Engineer: A histidine stands on a strand of the target, the membrane-anchored ubiquitin-fold protein from Rosoideae, in a site mixing hydrophobic and charged residues.

The target sequence is: MAGVQDQLEIKFRLSDGSDIGPKSFPAATSVSTLKESILAQWPKDKENGPRTVKDVKLISAGKILENNRTVGECRSPICDVPTTMHVVVQPPSSEKEKKMTSEPKQNKCVCVIL

The starting minibinder is: SRKERIIELIREFYRLIERYWRRAKNKRQRKVLSSFLEIFEEMLEAIENNEDLDDEDMEIIILALASRMASYDPEYFEDFFEEFIEILRRNQ

Predicted complex (target, then binder):
Amino acid sequence: MAGVQDQLEIKFRLSDGSDIGPKSFPAATSVSTLKESILAQWPKDKENGPRTVKDVKLISAGKILENNRTVGECRSPICDVPTTMHVVVQPPSSEKEKKMTSEPKQNKCVCVIL
Amino acid sequence: SRKERIIELIREFYRLIERYWRRAKNKRQRKVLSSFLEIFEEMLEAIENNEDLDDEDMEIIILALASRMASYDPEYFEDFFEEFIEILRRNQ
């Protein structure tokens, strides 16, 4: 049975420590499809859920997974199967800018040039 | 070297997260912090195995986690976020 050897069991760990899954996916499944499954299964009792695939980052083995790659391509050769993928919901860009713009005063010519 | 700086940065974040994990007042706070500890442990393991970590990807991960902490429990994590930004500032 071709489908049996191509299945990967994945548990999605949310940033609050809860999980979605575990759920089996064919190794040919794209990362963007994983993100769509996460959106569809997002617990309704949790706030600040992702609105689109673009808001979701998946982290496996310390690396962000690219949307156009497959689950099998992202798997470590030594570990065989990523059993846990961490889900991070990216905040909107304008909120991120507000939070992160309290920089030290770096008035080295920036105002002078412009 | 650049790799050594990245390792030190990740270790500083790990110790910051661990300190707040130890002081967590409830299971919810502890679970949030544990999830981040797992990610930082995985990044350190990748570096130890001589995998190249993209600096841009690491920055995106770090900032996304900090922002998520701030929106999840802003009163508890506000001091954490300020310490987090200071670590980033010192290592620029």

Analyst: That is target His86, and the binder covers the site with its second and third helices. All structures and binding effects here are computed predictions, not experimental measurements.

Engineer: The first step puts leucine in place of binder Ile39, which rests against target Ile59 and His86. What happens?

Analyst: Predicted affinity is lower, and no reliable pose emerges. The two side chains are equal in size, so branching probably matters here.

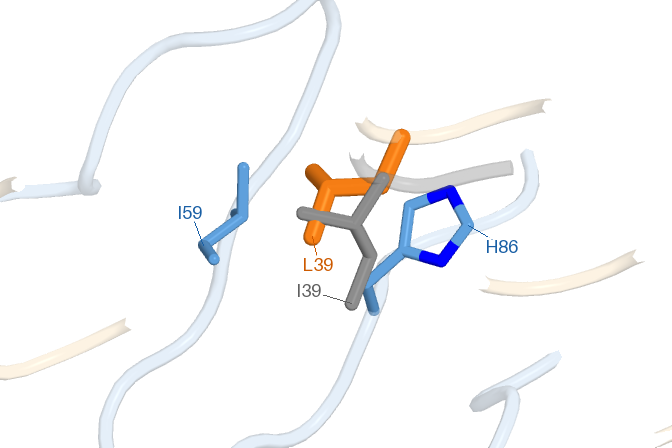
Leucine in place of Ile39 near target Ile59 and His86, with the old side chain gray, the new one orange and target residues blue. Throughout, dashed lines are the polar contacts of just the one model drawn; the text goes by what most predictions agree on, which may be fewer bonds.

Engineer: What about arginine in place of Lys31, which grazes target Ser15, Asp16 and Gly17, with isoleucine in place of Asp52, which grazes target Lys63?

Analyst: The pair ranks worse. Its placement is uncertain, and this step alone cannot separate the changes.

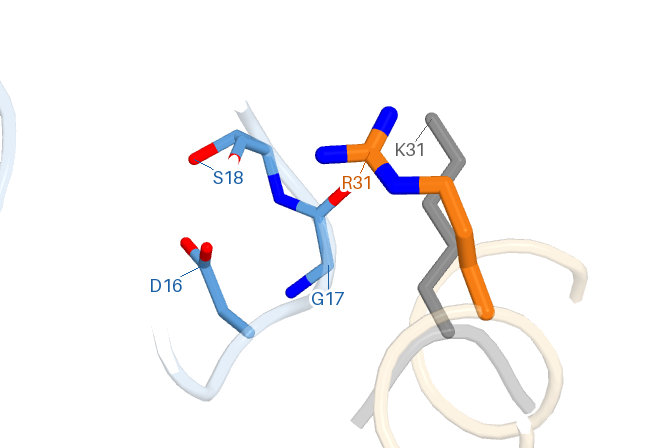
Arginine in place of Lys31, overlaid on the earlier pose near target Asp16, Gly17 and Ser18.

Engineer: And isoleucine in place of Val32, with phenylalanine in place of Ser67? The old residues touch target Asp16 and Pro91, respectively.

Analyst: That is computed to be unfavorable, with no dependable pose. The ring may crowd the target loop, though either change could be responsible.

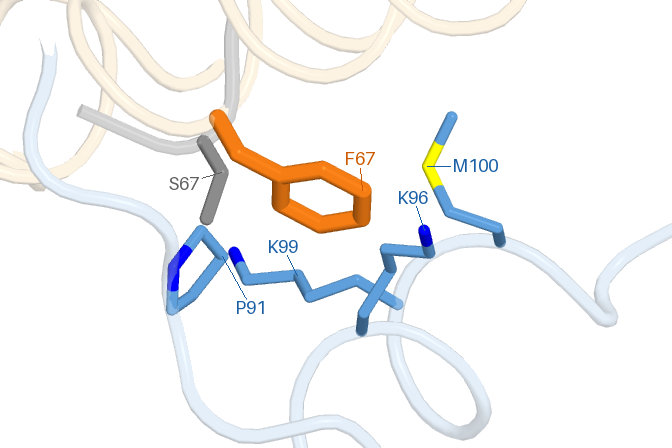
Phenylalanine in place of Ser67, overlaid on the earlier pose near target Pro91, Lys96, Lys99 and Met100.

Engineer: Next comes glutamate in place of Asp52, near target Lys63, and aspartate in place of Ile61, which lies against target Ile59 and Ile64.

Analyst: Together they are expected to reduce affinity. The binder has no clear placement, plausibly because burying a charge against two isoleucines is costly, although that change is not isolated.

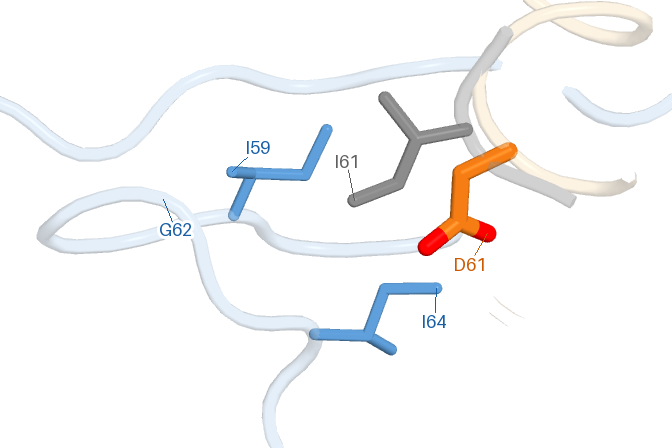
Aspartate in place of Ile61, overlaid on the earlier pose near target Ile59, Gly62 and Ile64.

Engineer: How about histidine in place of Lys31, by the target's Asp16 loop, and tyrosine in place of Leu53, a loop residue touching target Lys63?

Analyst: This ranks worse, so the start remains the reference. Without a trustworthy pose, contacts cannot explain why.

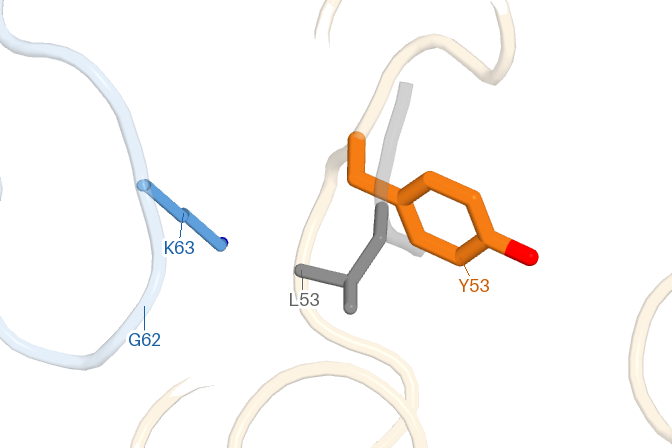
Tyrosine in place of Leu53, overlaid on the earlier pose near target Gly62 and Lys63.

Engineer: What does arginine in place of Lys31 do alone, at the edge of that Asp16 loop?

Analyst: It is predicted to boost binding and becomes the reference. Arginine only brushes target Asp16 and Gly17, but the pose shifts, bringing binder Ala64 against target Val88 and binder Arg68 against target Ser15. The benefit may therefore be indirect. It also implicates isoleucine at 52 in the earlier paired loss.

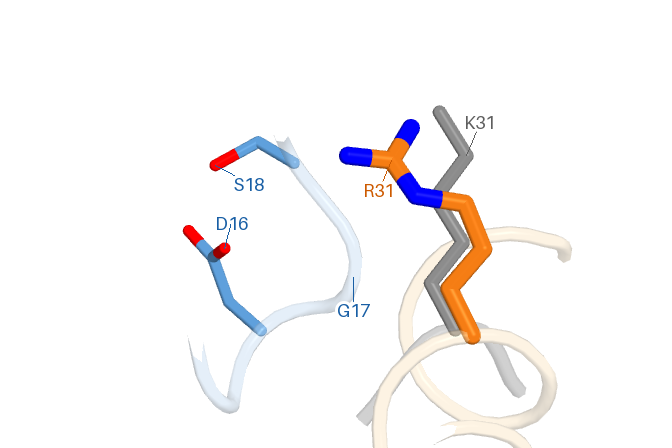
Arginine in place of Lys31 near target Asp16, Gly17 and Ser18.

Engineer: Now take isoleucine in place of Val32, on target Asp16, and glutamate in place of Ile60, which currently touches target Lys57 and Ile64.

Analyst: Predicted affinity is about the same, and the reference stays. Both positions keep their contacts, and glutamate adds a salt bridge to target Lys57. However, binder Ile39 leaves target Ile59, and binder Glu42 loses a hydrogen bond to the backbone of target Gly62. Gains and losses may cancel.

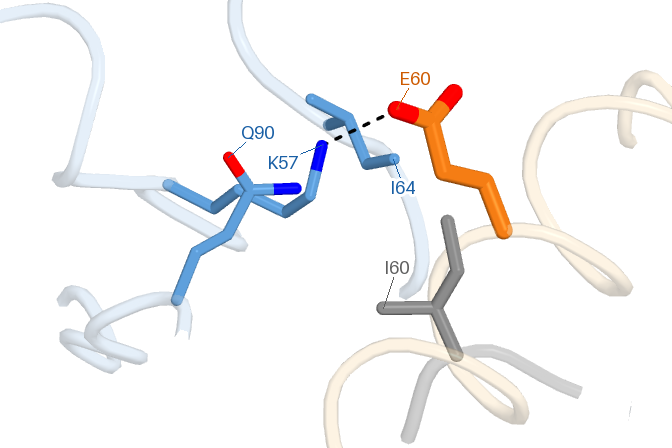
Glutamate in place of Ile60 near target Lys57, Ile64 and Gln90.

Engineer: What about threonine in place of Ser35, which touches target Ser15, with aspartate in place of that same Ile60?

Analyst: The pair is computed to be favorable, and both changes carry forward. Thr35 reaches target Arg13 as well as Ser15, while Asp60 only skims target Lys57 and Gln90. Binder Ala46 settles on target Gly62, and binder Glu38 takes over from Glu42 in hydrogen bonding to target His86. Threonine's extra methyl may improve packing, but neither change can claim the credit alone.

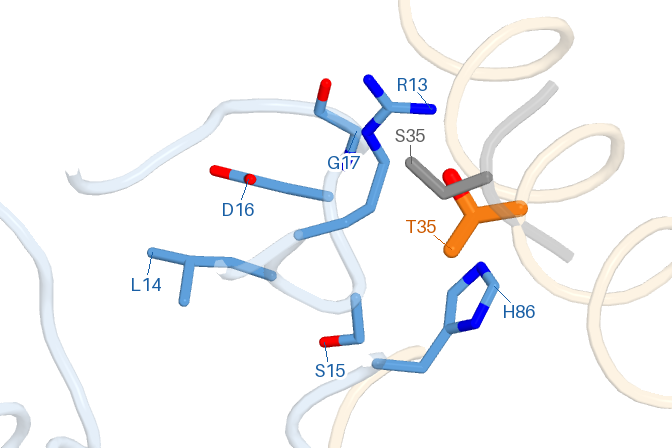
Threonine in place of Ser35 near target Arg13, Ser15, Gly17 and His86.

Engineer: Consider tyrosine in place of Glu38 and glutamine in place of Glu51. Those glutamates form salt bridges with target Arg13 and Lys63, respectively, and the first also bonds to target His86.

Analyst: Predicted affinity is far lower. The binder adopts a different pose in which neither new residue keeps a steady contact. One or both charge pairs probably help orient it.

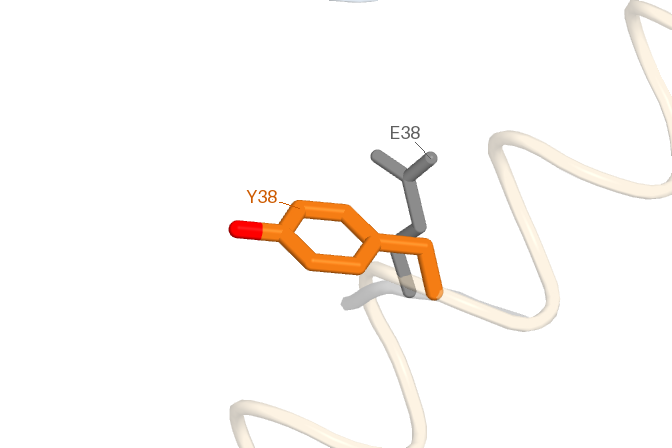
Tyrosine in place of Glu38, with the old binder overlaid on the new pose and no target residue close enough to draw.

Engineer: And leucine in place of Arg31, which now lies against target Gly17?

Analyst: That is predicted to diminish binding. Leucine scarcely reaches target Asp16 and Gly17, and binder Glu38 trades its hydrogen bond to target His86 for simple packing. A long, positive side chain may suit this acidic loop better.

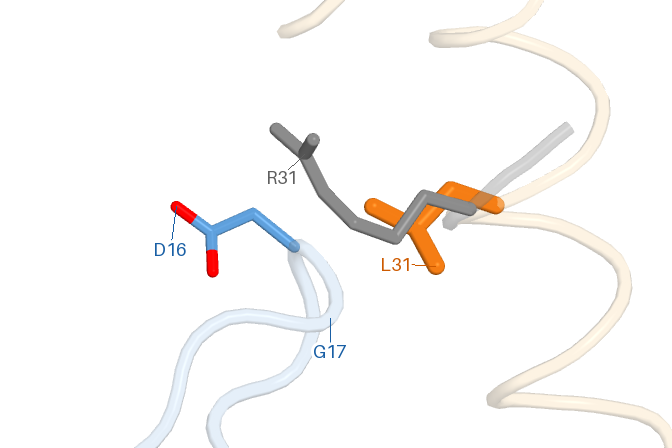
Leucine in place of Arg31 near target Asp16 and Gly17.

Engineer: What of glutamate in place of Asp60, which has only glancing contact with target Lys57 and Gln90?

Analyst: It ranks worse. Glu60 gains a salt bridge to target Lys57, but binder Asp57 loses its own to that lysine, and binder Ala46 leaves target Gly62. The new bridge seems merely to displace an existing one, at some cost in packing.

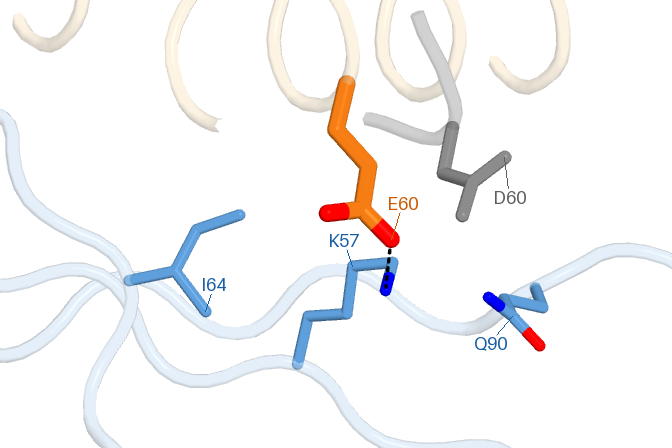
Glutamate in place of Asp60 near target Lys57, Ile64 and Gln90.

Engineer: Next is leucine in place of Ala46, on target Gly62, with valine in place of Ala64, on target Gln90.

Analyst: This is computed to be strongly unfavorable, and no convincing pose remains. Alanine lets a helix approach closely, so extra bulk at either position may hold it away.

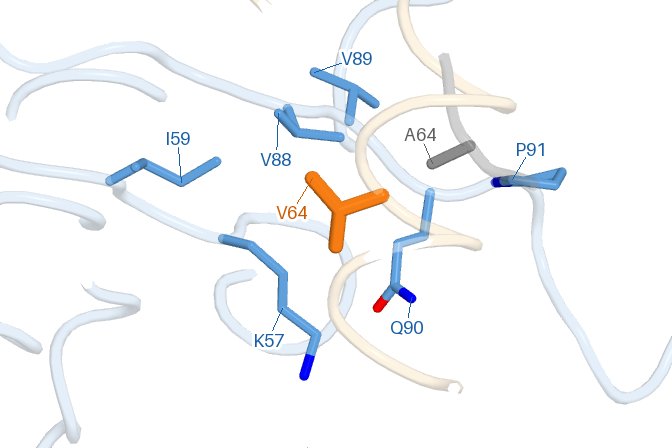
Valine in place of Ala64, overlaid on the earlier pose near target Lys57, Ile59, Val88 and Gln90.

Engineer: How does proline in place of Ile39 fare, where isoleucine leans on target His86?

Analyst: It is expected to reduce affinity sharply, with the pose left unresolved. Proline lacks the backbone amide hydrogen that a helix uses, so it likely distorts the second helix.

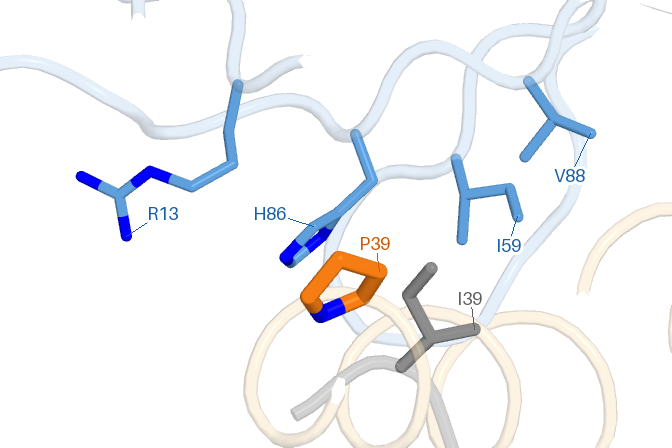
Proline in place of Ile39, overlaid on the earlier pose near target Arg13, Ile59, His86 and Val88.

Engineer: And glutamine in place of Ile39 with tyrosine in place of Ala64, at the contacts with target His86 and Gln90?

Analyst: That design ranks far worse and cannot be placed with confidence. Polarity at 39, bulk at 64, or both could account for it.

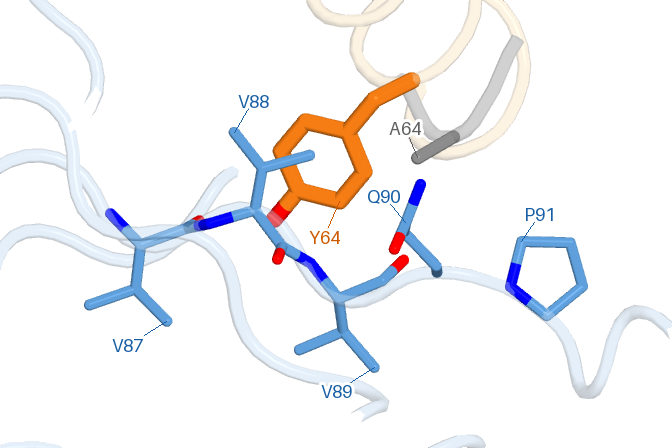
Tyrosine in place of Ala64, overlaid on the earlier pose near target Val87 through Pro91.

Engineer: What about tyrosine in place of Met58, which just reaches target Ile64, and valine in place of Ile61, which sits on target Ile59 and Ile64?

Analyst: Predicted affinity is higher, making this the reference. Tyr58 lies against target Ile64 and hydrogen bonds to the backbone of target Gly62 and Ile64. Val61, though smaller, touches target Lys57, Ile59, Ile64 and Val88. Some contacts go, including the hydrogen bond from binder Glu38 to target His86. The third helix may seat better, but the two contributions are not separated.

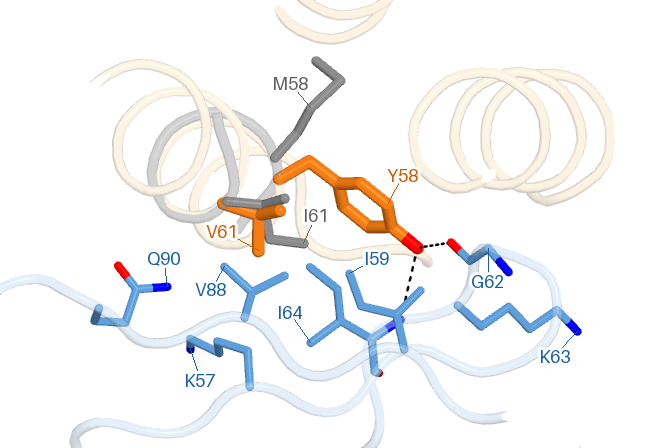
Tyrosine in place of Met58 and valine in place of Ile61 near target Lys57, Ile59, Gly62, Ile64 and Val88.

Engineer: Then methionine in place of Glu42, which brushes target Ala61, Gly62 and His86, with isoleucine in place of Val61, on the patch you just described?

Analyst: The pair is predicted to diminish binding greatly, leaving no reliable pose. Earlier references tolerate isoleucine at 61, which casts suspicion on methionine, but isoleucine might also fit poorly beside binder Tyr58.

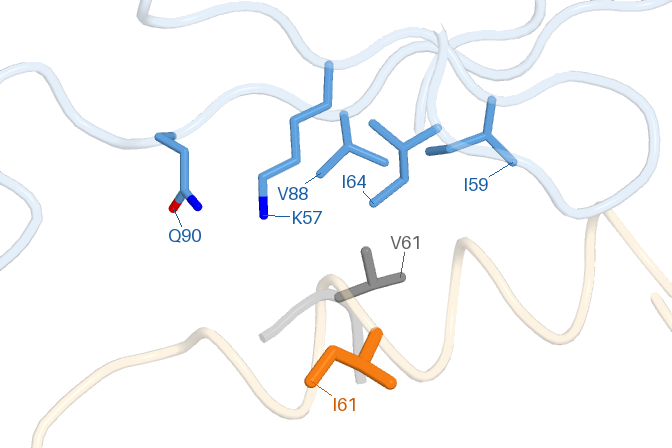
Isoleucine in place of Val61 near target Lys57, Ile59, Ile64, Val88 and Gln90.

Engineer: Which design is best overall?

Analyst: The one carrying Arg31, Thr35, Tyr58, Asp60 and Val61. It ranks far better than the start, and its interface is predicted with confidence.

Its sequence is: SRKERIIELIREFYRLIERYWRRAKNKRQRRVLSTFLEIFEEMLEAIENNEDLDDEDYEDVILALASRMASYDPEYFEDFFEEFIEILRRNQ

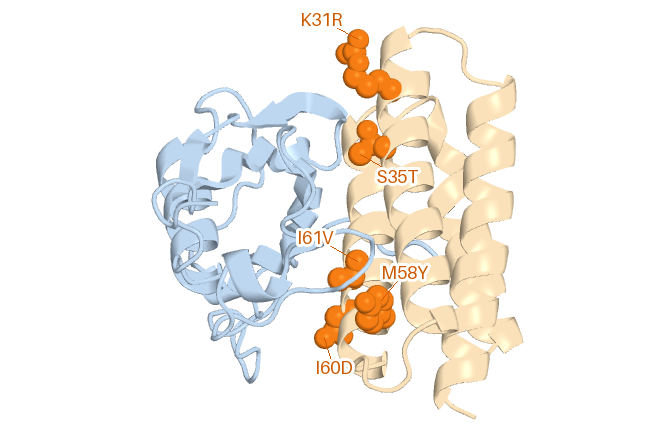
The final complex, with the target pale blue, the binder pale orange and side chains that differ from the start as orange spheres.

Engineer: So what does this target want from a binder?

Analyst: On the binder's second helix, the predictions favor arginine at 31 and threonine at 35 along the target's Arg13 to Gly17 stretch, glutamate at 38 pairing with target Arg13, isoleucine at 39 against target His86, and alanine at 46 on target Gly62.

On the third helix, they favor aspartate at 57 for target Lys57, tyrosine at 58 to reach the target backbone, valine at 61 on the hydrophobic patch, and alanine at 64. Aspartate is preferred to glutamate at 60. Binder Leu65, Arg68 and Tyr72 also make contacts, though no step varies them.

The predictions argue against leucine or proline at 39 and leucine at 31. Less firmly, because the changes come in pairs, they discourage bulk at 46 and 64, charge at 61, isoleucine at 52, and replacing the glutamates at 38, 42 and 51.